The target was thioredoxin-dependent peroxiredoxin.

Target sequence: MKPGDKVEDFTLQNQDGEDVSLSNFKGSPVVLFFYPRADTPGCTIESCGFRDAFKKFQKEGIVVLGISRDTVKAQKKFKDKYDLPYDLLADDEMTLINRYDLIKPKNMYGKLVKGVKRTTYLIGPDQRLIHIFEDVKPEGHAEEVLALLKKQSKKD

Starting binder sequence: SRRAAIRDARRQLSAQFRYAVYYFIRRVQRIPRRRKALREMKRSGASEKEIRKLEKEIRKAIKSLPKMLLEIIILAIAVTIVYSLP

Predicted starting complex, target first:
Amino acid sequence: MKPGDKVEDFTLQNQDGEDVSLSNFKGSPVVLFFYPRADTPGCTIESCGFRDAFKKFQKEGIVVLGISRDTVKAQKKFKDKYDLPYDLLADDEMTLINRYDLIKPKNMYGKLVKGVKRTTYLIGPDQRLIHIFEDVKPEGHAEEVLALLKKQSKKD
Amino acid sequence: SRRAAIRDARRQLSAQFRYAVYYFIRRVQRIPRRRKALREMKRSGASEKEIRKLEKEIRKAIKSLPKMLLEIIILAIAVTIVYSLP
């Protein structure tokens, strides 16, 4: 998938077991940020960064969704622990993670372990891909995303 | 320019309005589901800590509804105003 492509609709459950579809947010820019595992240091820094900037995203009308392979229950625990104001989607069957090819192998003490790449997708109000941030560094990422989306809206 | 600013405001306020309505409906729908879960926890002998946590979540949700509704009303007025501009 590349910038300009129509993003295929999907439905995942959020932290409360509610169905959330990408198509629910037609007319709004959407940030999909993928993290490897809830309540780990990097994922916490990234998620709290989006929390701390959340009012800025709201002012721009931007929807923020966090996604990982964690269960509905684990996402609820993570959201409650850090007072995250946006939905966390449970891709515990890895449907979307596999669709976007986000699993990378890594070598851990002679064992091949597969992990989810920290990746962020920016989707326009027209449900077309704007940009992909690959190999995301958690610190400062929310501001990086906001800056790009504000720059993109000026070009319209 | 003024035209660009009005276009941006229309988009932003419309998105904020739709977002607010969407999450308000979700918040309302959660209350009966959580009350049902609370009854099941009490019947199955769940820990007092888990029961108190769910009770607190239900109270928080109910208490938040008037503010959320006020926000929706304010956004509806703002959208109406910004779409009335030439």

All structures and binding effects described here were computed, and confirming them would take experiments.

## Variant 1: Y22S

Y22S, in binder helix 1, gave a far poorer predicted binder than the starting design, which served as the initial parent. Tyr22 had hydrogen-bonded to target Asn24 and rested against both Asn24 and Phe25 in a target helix. The serine variant could not be placed reliably on the target, so its contacts were unknown, but serine was probably too small to replace the ring.

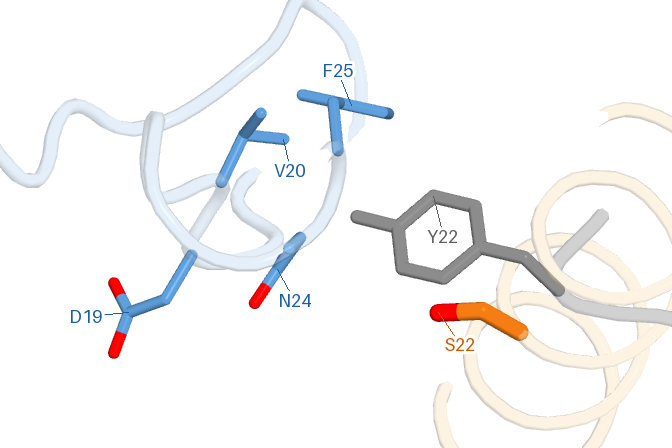
Y22S near target Asn24 and Phe25, with the old side chain in gray, the new one in orange and target residues in blue. These views use one predicted model apiece and draw its polar contacts as dashes; some don't hold up in repeat predictions, and the text doesn't count them.

## Variant 2: R30Q

R30Q, further along helix 1, left predicted binding about the same. Arg30 had formed salt bridges with target Asp16 and Glu18, whereas glutamine lay against Glu18 and hydrogen-bonded to it. Binder Arg26 also exchanged its hydrogen bond to the target Asp19 backbone for a salt bridge with target Asp87. These new contacts may have offset the lost charge, and the parent was retained.

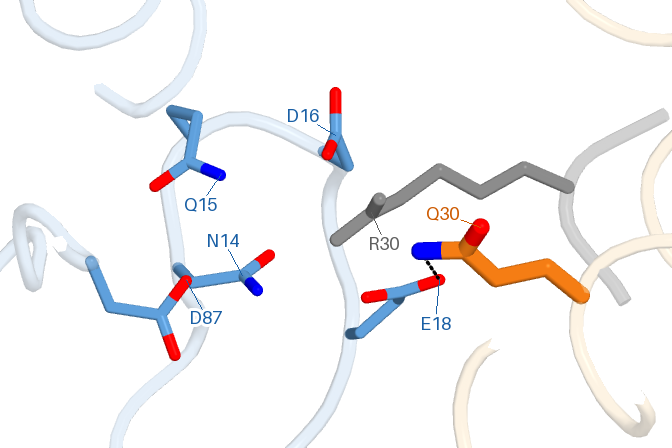
R30Q with target Asp16, Glu18 and Asp87.

## Variant 3: Y19F

With Y19F in helix 1, the variant was neither a better nor a poorer predicted binder. Phenylalanine met Val63, on a target strand, just as tyrosine had, suggesting that the hydroxyl added little to this nonpolar contact. The substitution was not kept.

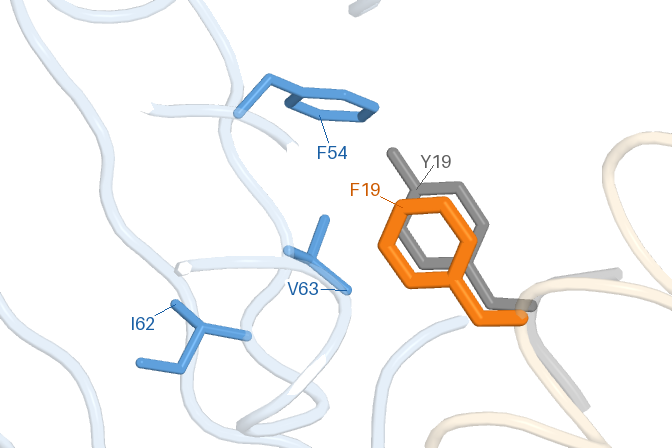
Y19F beside target Phe54, Ile62 and Val63.

## Variant 4: R18T

The helix 1 substitution R18T made no appreciable difference to predicted binding and was set aside. Arg18 had lain against target Gly27 and hydrogen-bonded to the backbone of that loop residue. The shorter threonine found no lasting partner, so the loop contact appeared dispensable.

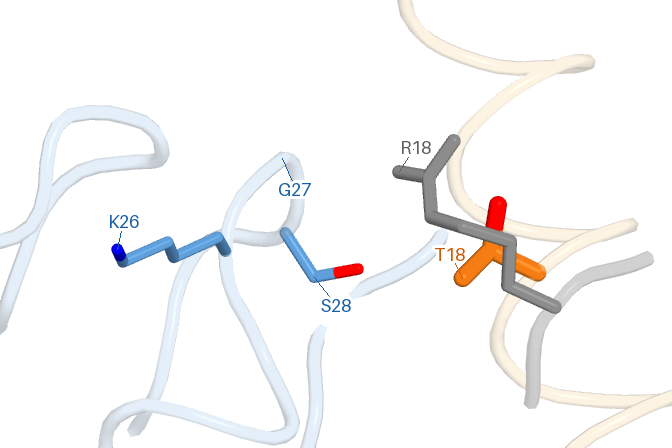
R18T next to target Lys26, Gly27 and Ser28.

## Variant 5: Q16R

Q16R, also in helix 1, produced a predicted binder comparable to the parent. Glutamine had hydrogen-bonded to the backbone of target Lys59, while arginine leaned against that residue without the bond. Packing by the long side chain may have compensated, but the substitution was not carried forward.

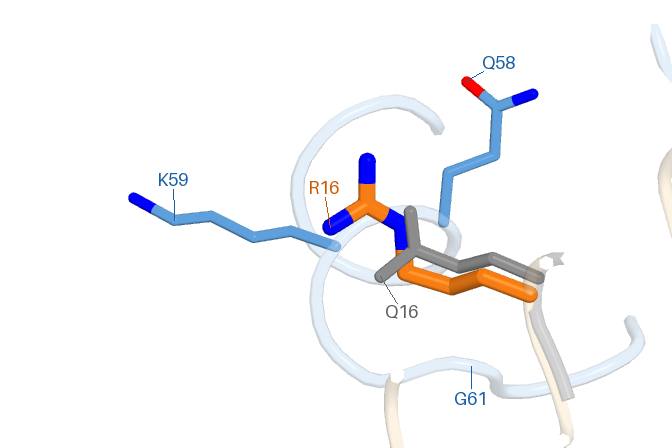
Q16R with target Gln58, Lys59 and Gly61.

## Variant 6: E57W

Placing E57W in binder helix 2 made a far poorer predicted binder, and the parent stayed. Glu57 had formed a salt bridge with target Lys76, while also lying near the like-charged target Asp80. The tryptophan variant yielded no trustworthy bound arrangement. A bulky, neutral ring may have fitted badly beside this charged target helix, although no new contacts were available to test that reading.

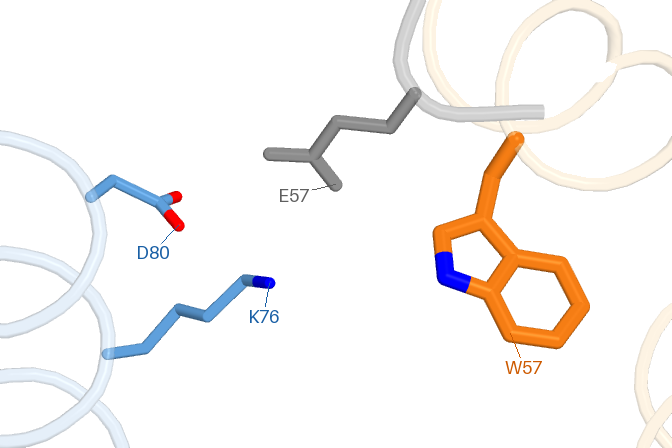
E57W near target Lys76 and Asp80.

## Variant 7: Y19W

Y19W was about level with the parent in predicted binding and was not adopted. Like tyrosine, tryptophan reached from helix 1 to target Val63. The larger ring picked up no additional partner, which suggested that more aromatic surface was of little use here.

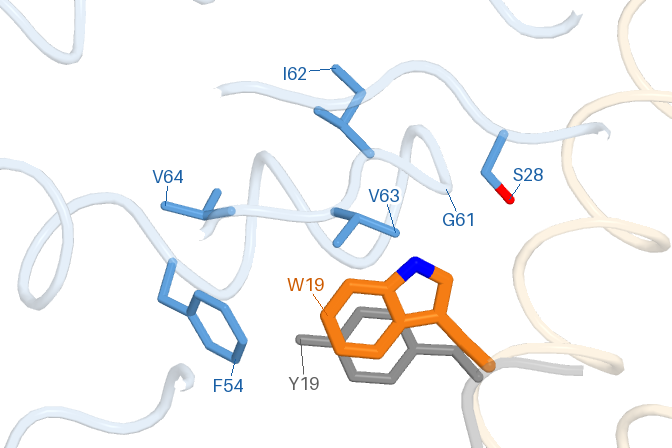
Y19W among target Ser28, Phe54, Gly61 and Val63.

## Variant 8: Q12R

Q12R, earlier in helix 1, gave a better predicted binder and became the new parent. Gln12 had both touched and hydrogen-bonded to Glu60 in a target helix. Arginine kept only the packing, and binder Arg30 lost its packing against target Glu18. The contacts alone did not explain the gain. A positive charge near the acidic Glu60 may have helped, though no salt bridge was modelled.

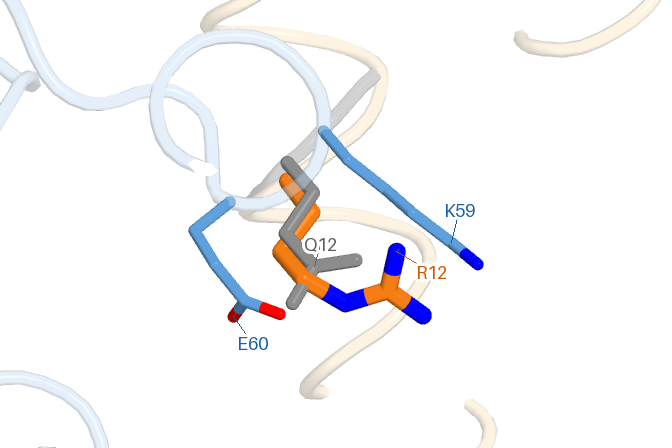
Q12R beside target Lys59 and Glu60.

## Variant 9: Y83F

Adding Y83F to the Q12R parent left predicted binding essentially unchanged. Neither tyrosine nor phenylalanine engaged the target consistently from this position near the end of helix 2, which probably explained why the hydroxyl did not matter. The parent kept Tyr83.

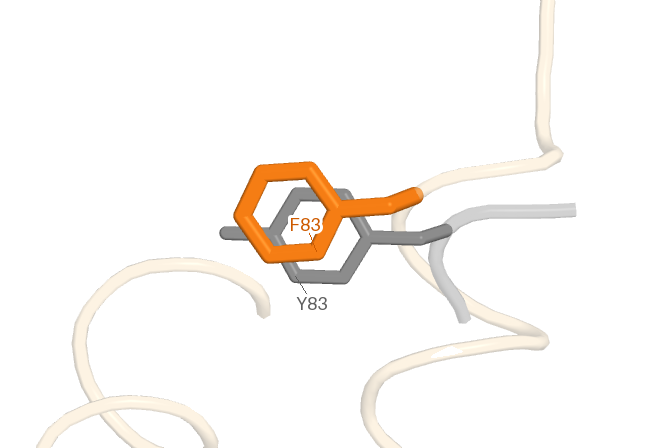
Y83F, with no target residue near enough to be drawn.

## Variant 10: Y19I

The Y19I variant was a better predicted binder than its Q12R parent. In that parent, Tyr19 had contacted target Phe54 and Val63; isoleucine kept Val63 and settled against target Gly61 in place of Phe54. A compact, branched side chain may have suited this meeting of loop and strand better than a ring.

Other contacts shifted too. Binder Arg26 gained a salt bridge with target Asp87 and lost its hydrogen bond to the target Asp19 backbone. Binder Arg34 gained a hydrogen bond to the target Asp16 backbone and was no longer close to the positive target Lys76, while binder Tyr23 lost contact with target Asp87. Y19I was carried forward alongside Q12R.

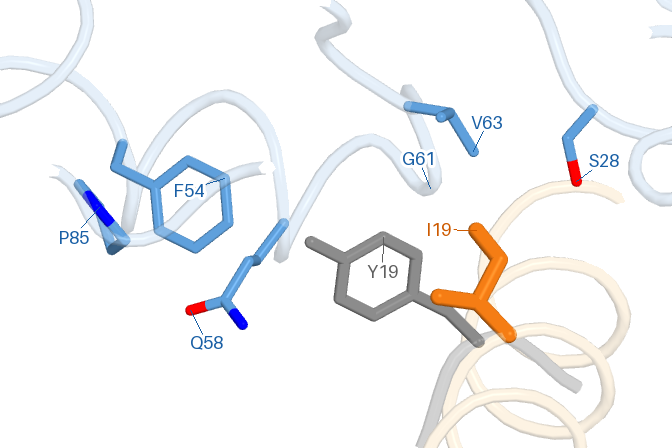
Y19I among target Phe54, Gly61 and Val63.

## Variant 11: R26M

R26M, in helix 1, yielded an equivalent predicted binder and was not retained. Methionine preserved the packing against target Glu18 but could not form arginine's salt bridges to target Glu18 and Asp87. The bridge between binder Glu57 and target Lys76 also disappeared. None of these charge pairs seemed essential in this setting.

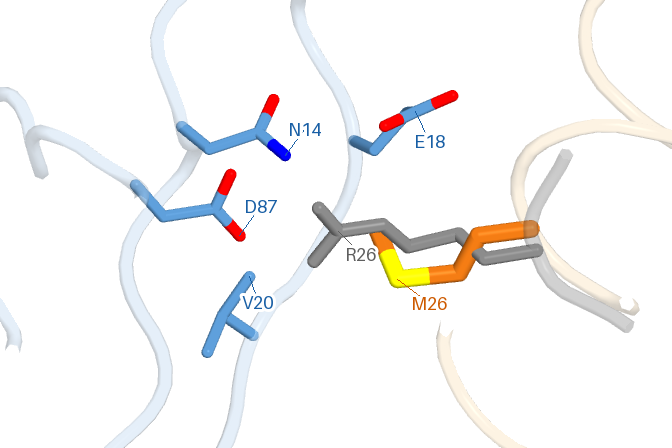
R26M with target Glu18, Val20 and Asp87.

## Variant 12: I19T

Predicted binding held roughly steady with I19T, so the parent kept Ile19. Where isoleucine had sat against target Gly61 and Val63, threonine only grazed target Ser28 and Val63. The contact changes at binder Arg26 and Arg34 that had accompanied Y19I were reversed. The earlier gain therefore seemed to owe more to replacing the ring with a smaller, β-branched residue than to those polar contacts or to close hydrophobic packing.

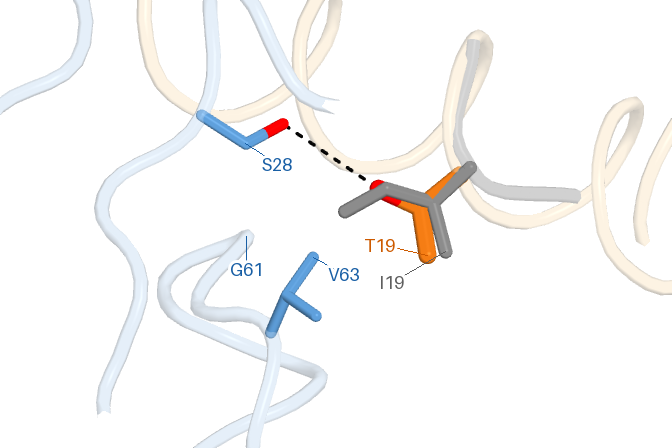
I19T near target Ser28, Gly61 and Val63.

## Variant 13: R18E

The charge reversal R18E made neither a better nor a poorer predicted binder, and it was dropped. Glutamate gave up arginine's packing and backbone hydrogen bond at target Gly27 and merely brushed target Lys26. Binder Arg34 also lost its hydrogen bond to the target Asp16 backbone. As with threonine, position 18 appeared tolerant.

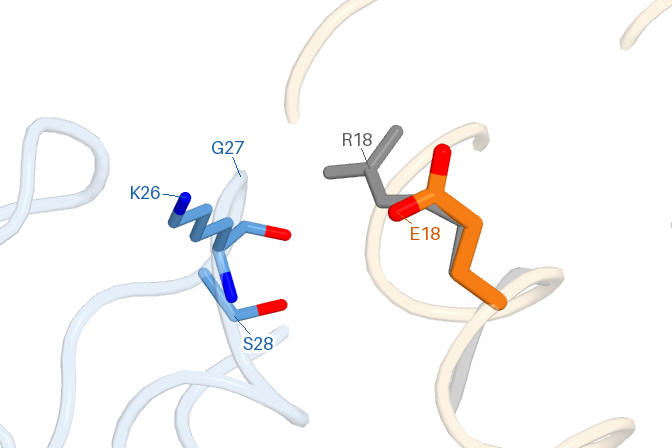
R18E alongside target Lys26, Gly27 and Ser28.

## Variant 14: E57W

E57W, this time on the parent carrying Q12R and Y19I, was a poorer predicted binder and was rejected. Tryptophan lost glutamate's salt bridge to target Lys76 and made only glancing contact with target Asp16 and Glu18. Binder Arg30 now rested against Glu18 but lost its salt bridge to it. Since the Lys76 bridge had vanished without penalty in R26M, the cost may have come from putting a large ring among charged residues more than from losing that bridge alone.

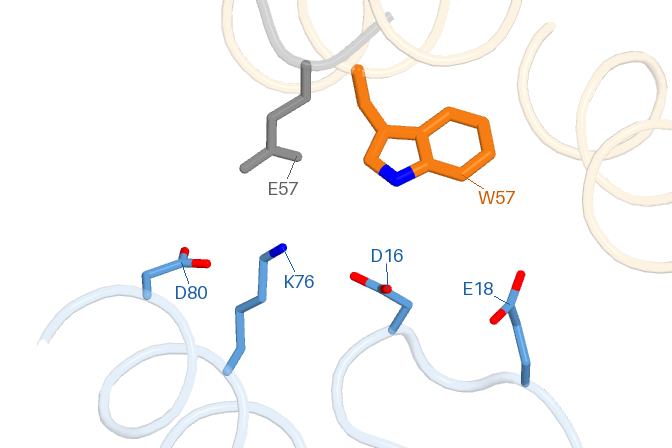
E57W with target Asp16, Glu18, Lys76 and Asp80.

## Variant 15: Y22K

Y22K resulted in a far poorer predicted binder, leaving the parent in place. Lysine still touched target Asn24 but lacked tyrosine's hydrogen bond to it and the contact with target Phe25. Binder Ile19 also lost contact with target Gly61, and binder Arg34 lost its hydrogen bond to the target Asp16 backbone. Taken with Y22S, this suggested that neither a small hydroxyl-bearing residue nor a long flexible one could stand in for tyrosine.

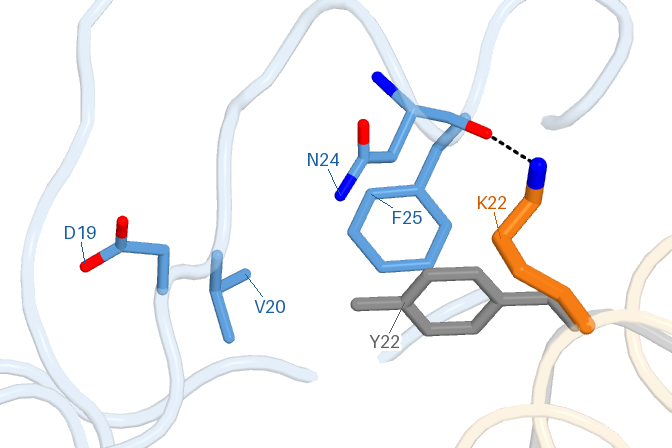
Y22K beside target Val20, Asn24 and Phe25.

## The resulting design

The best design combined Q12R and Y19I. It was a far better predicted binder than the start, and its interface was modelled with confidence.

Final sequence: SRRAAIRDARRRLSAQFRIAVYYFIRRVQRIPRRRKALREMKRSGASEKEIRKLEKEIRKAIKSLPKMLLEIIILAIAVTIVYSLP

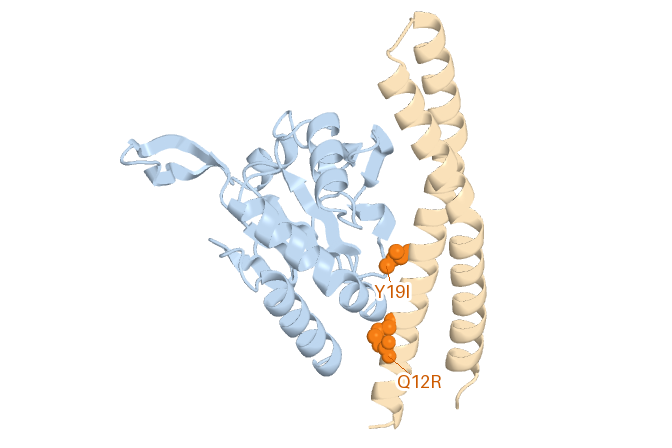
The whole final complex, with the target in pale blue, the binder in pale orange and the side chains changed by Q12R and Y19I as orange spheres.

## What the predictions favored

Binder helix 1 carried most of the modelled interface. The predictions favored tyrosine at position 22 against target Asn24 and Phe25, and arginine over glutamine at position 12 beside target Glu60. At position 19, near target Gly61 and Val63, they favored a compact, branched side chain, with threonine doing about as well as isoleucine.

Binder Arg26, Arg30, Arg33 and Arg34 faced the acidic patch formed by target Asp16, Glu18 and Asp87, although methionine at 26 or glutamine at 30 was tolerated individually. Binder positions 16, 18 and 83 also accepted the substitutions tried. On helix 2, glutamate was preferred at position 57, near target Lys76. The choices to avoid, according to the predictions, were serine or lysine at binder position 22, tryptophan at 57 and an aromatic ring at 19.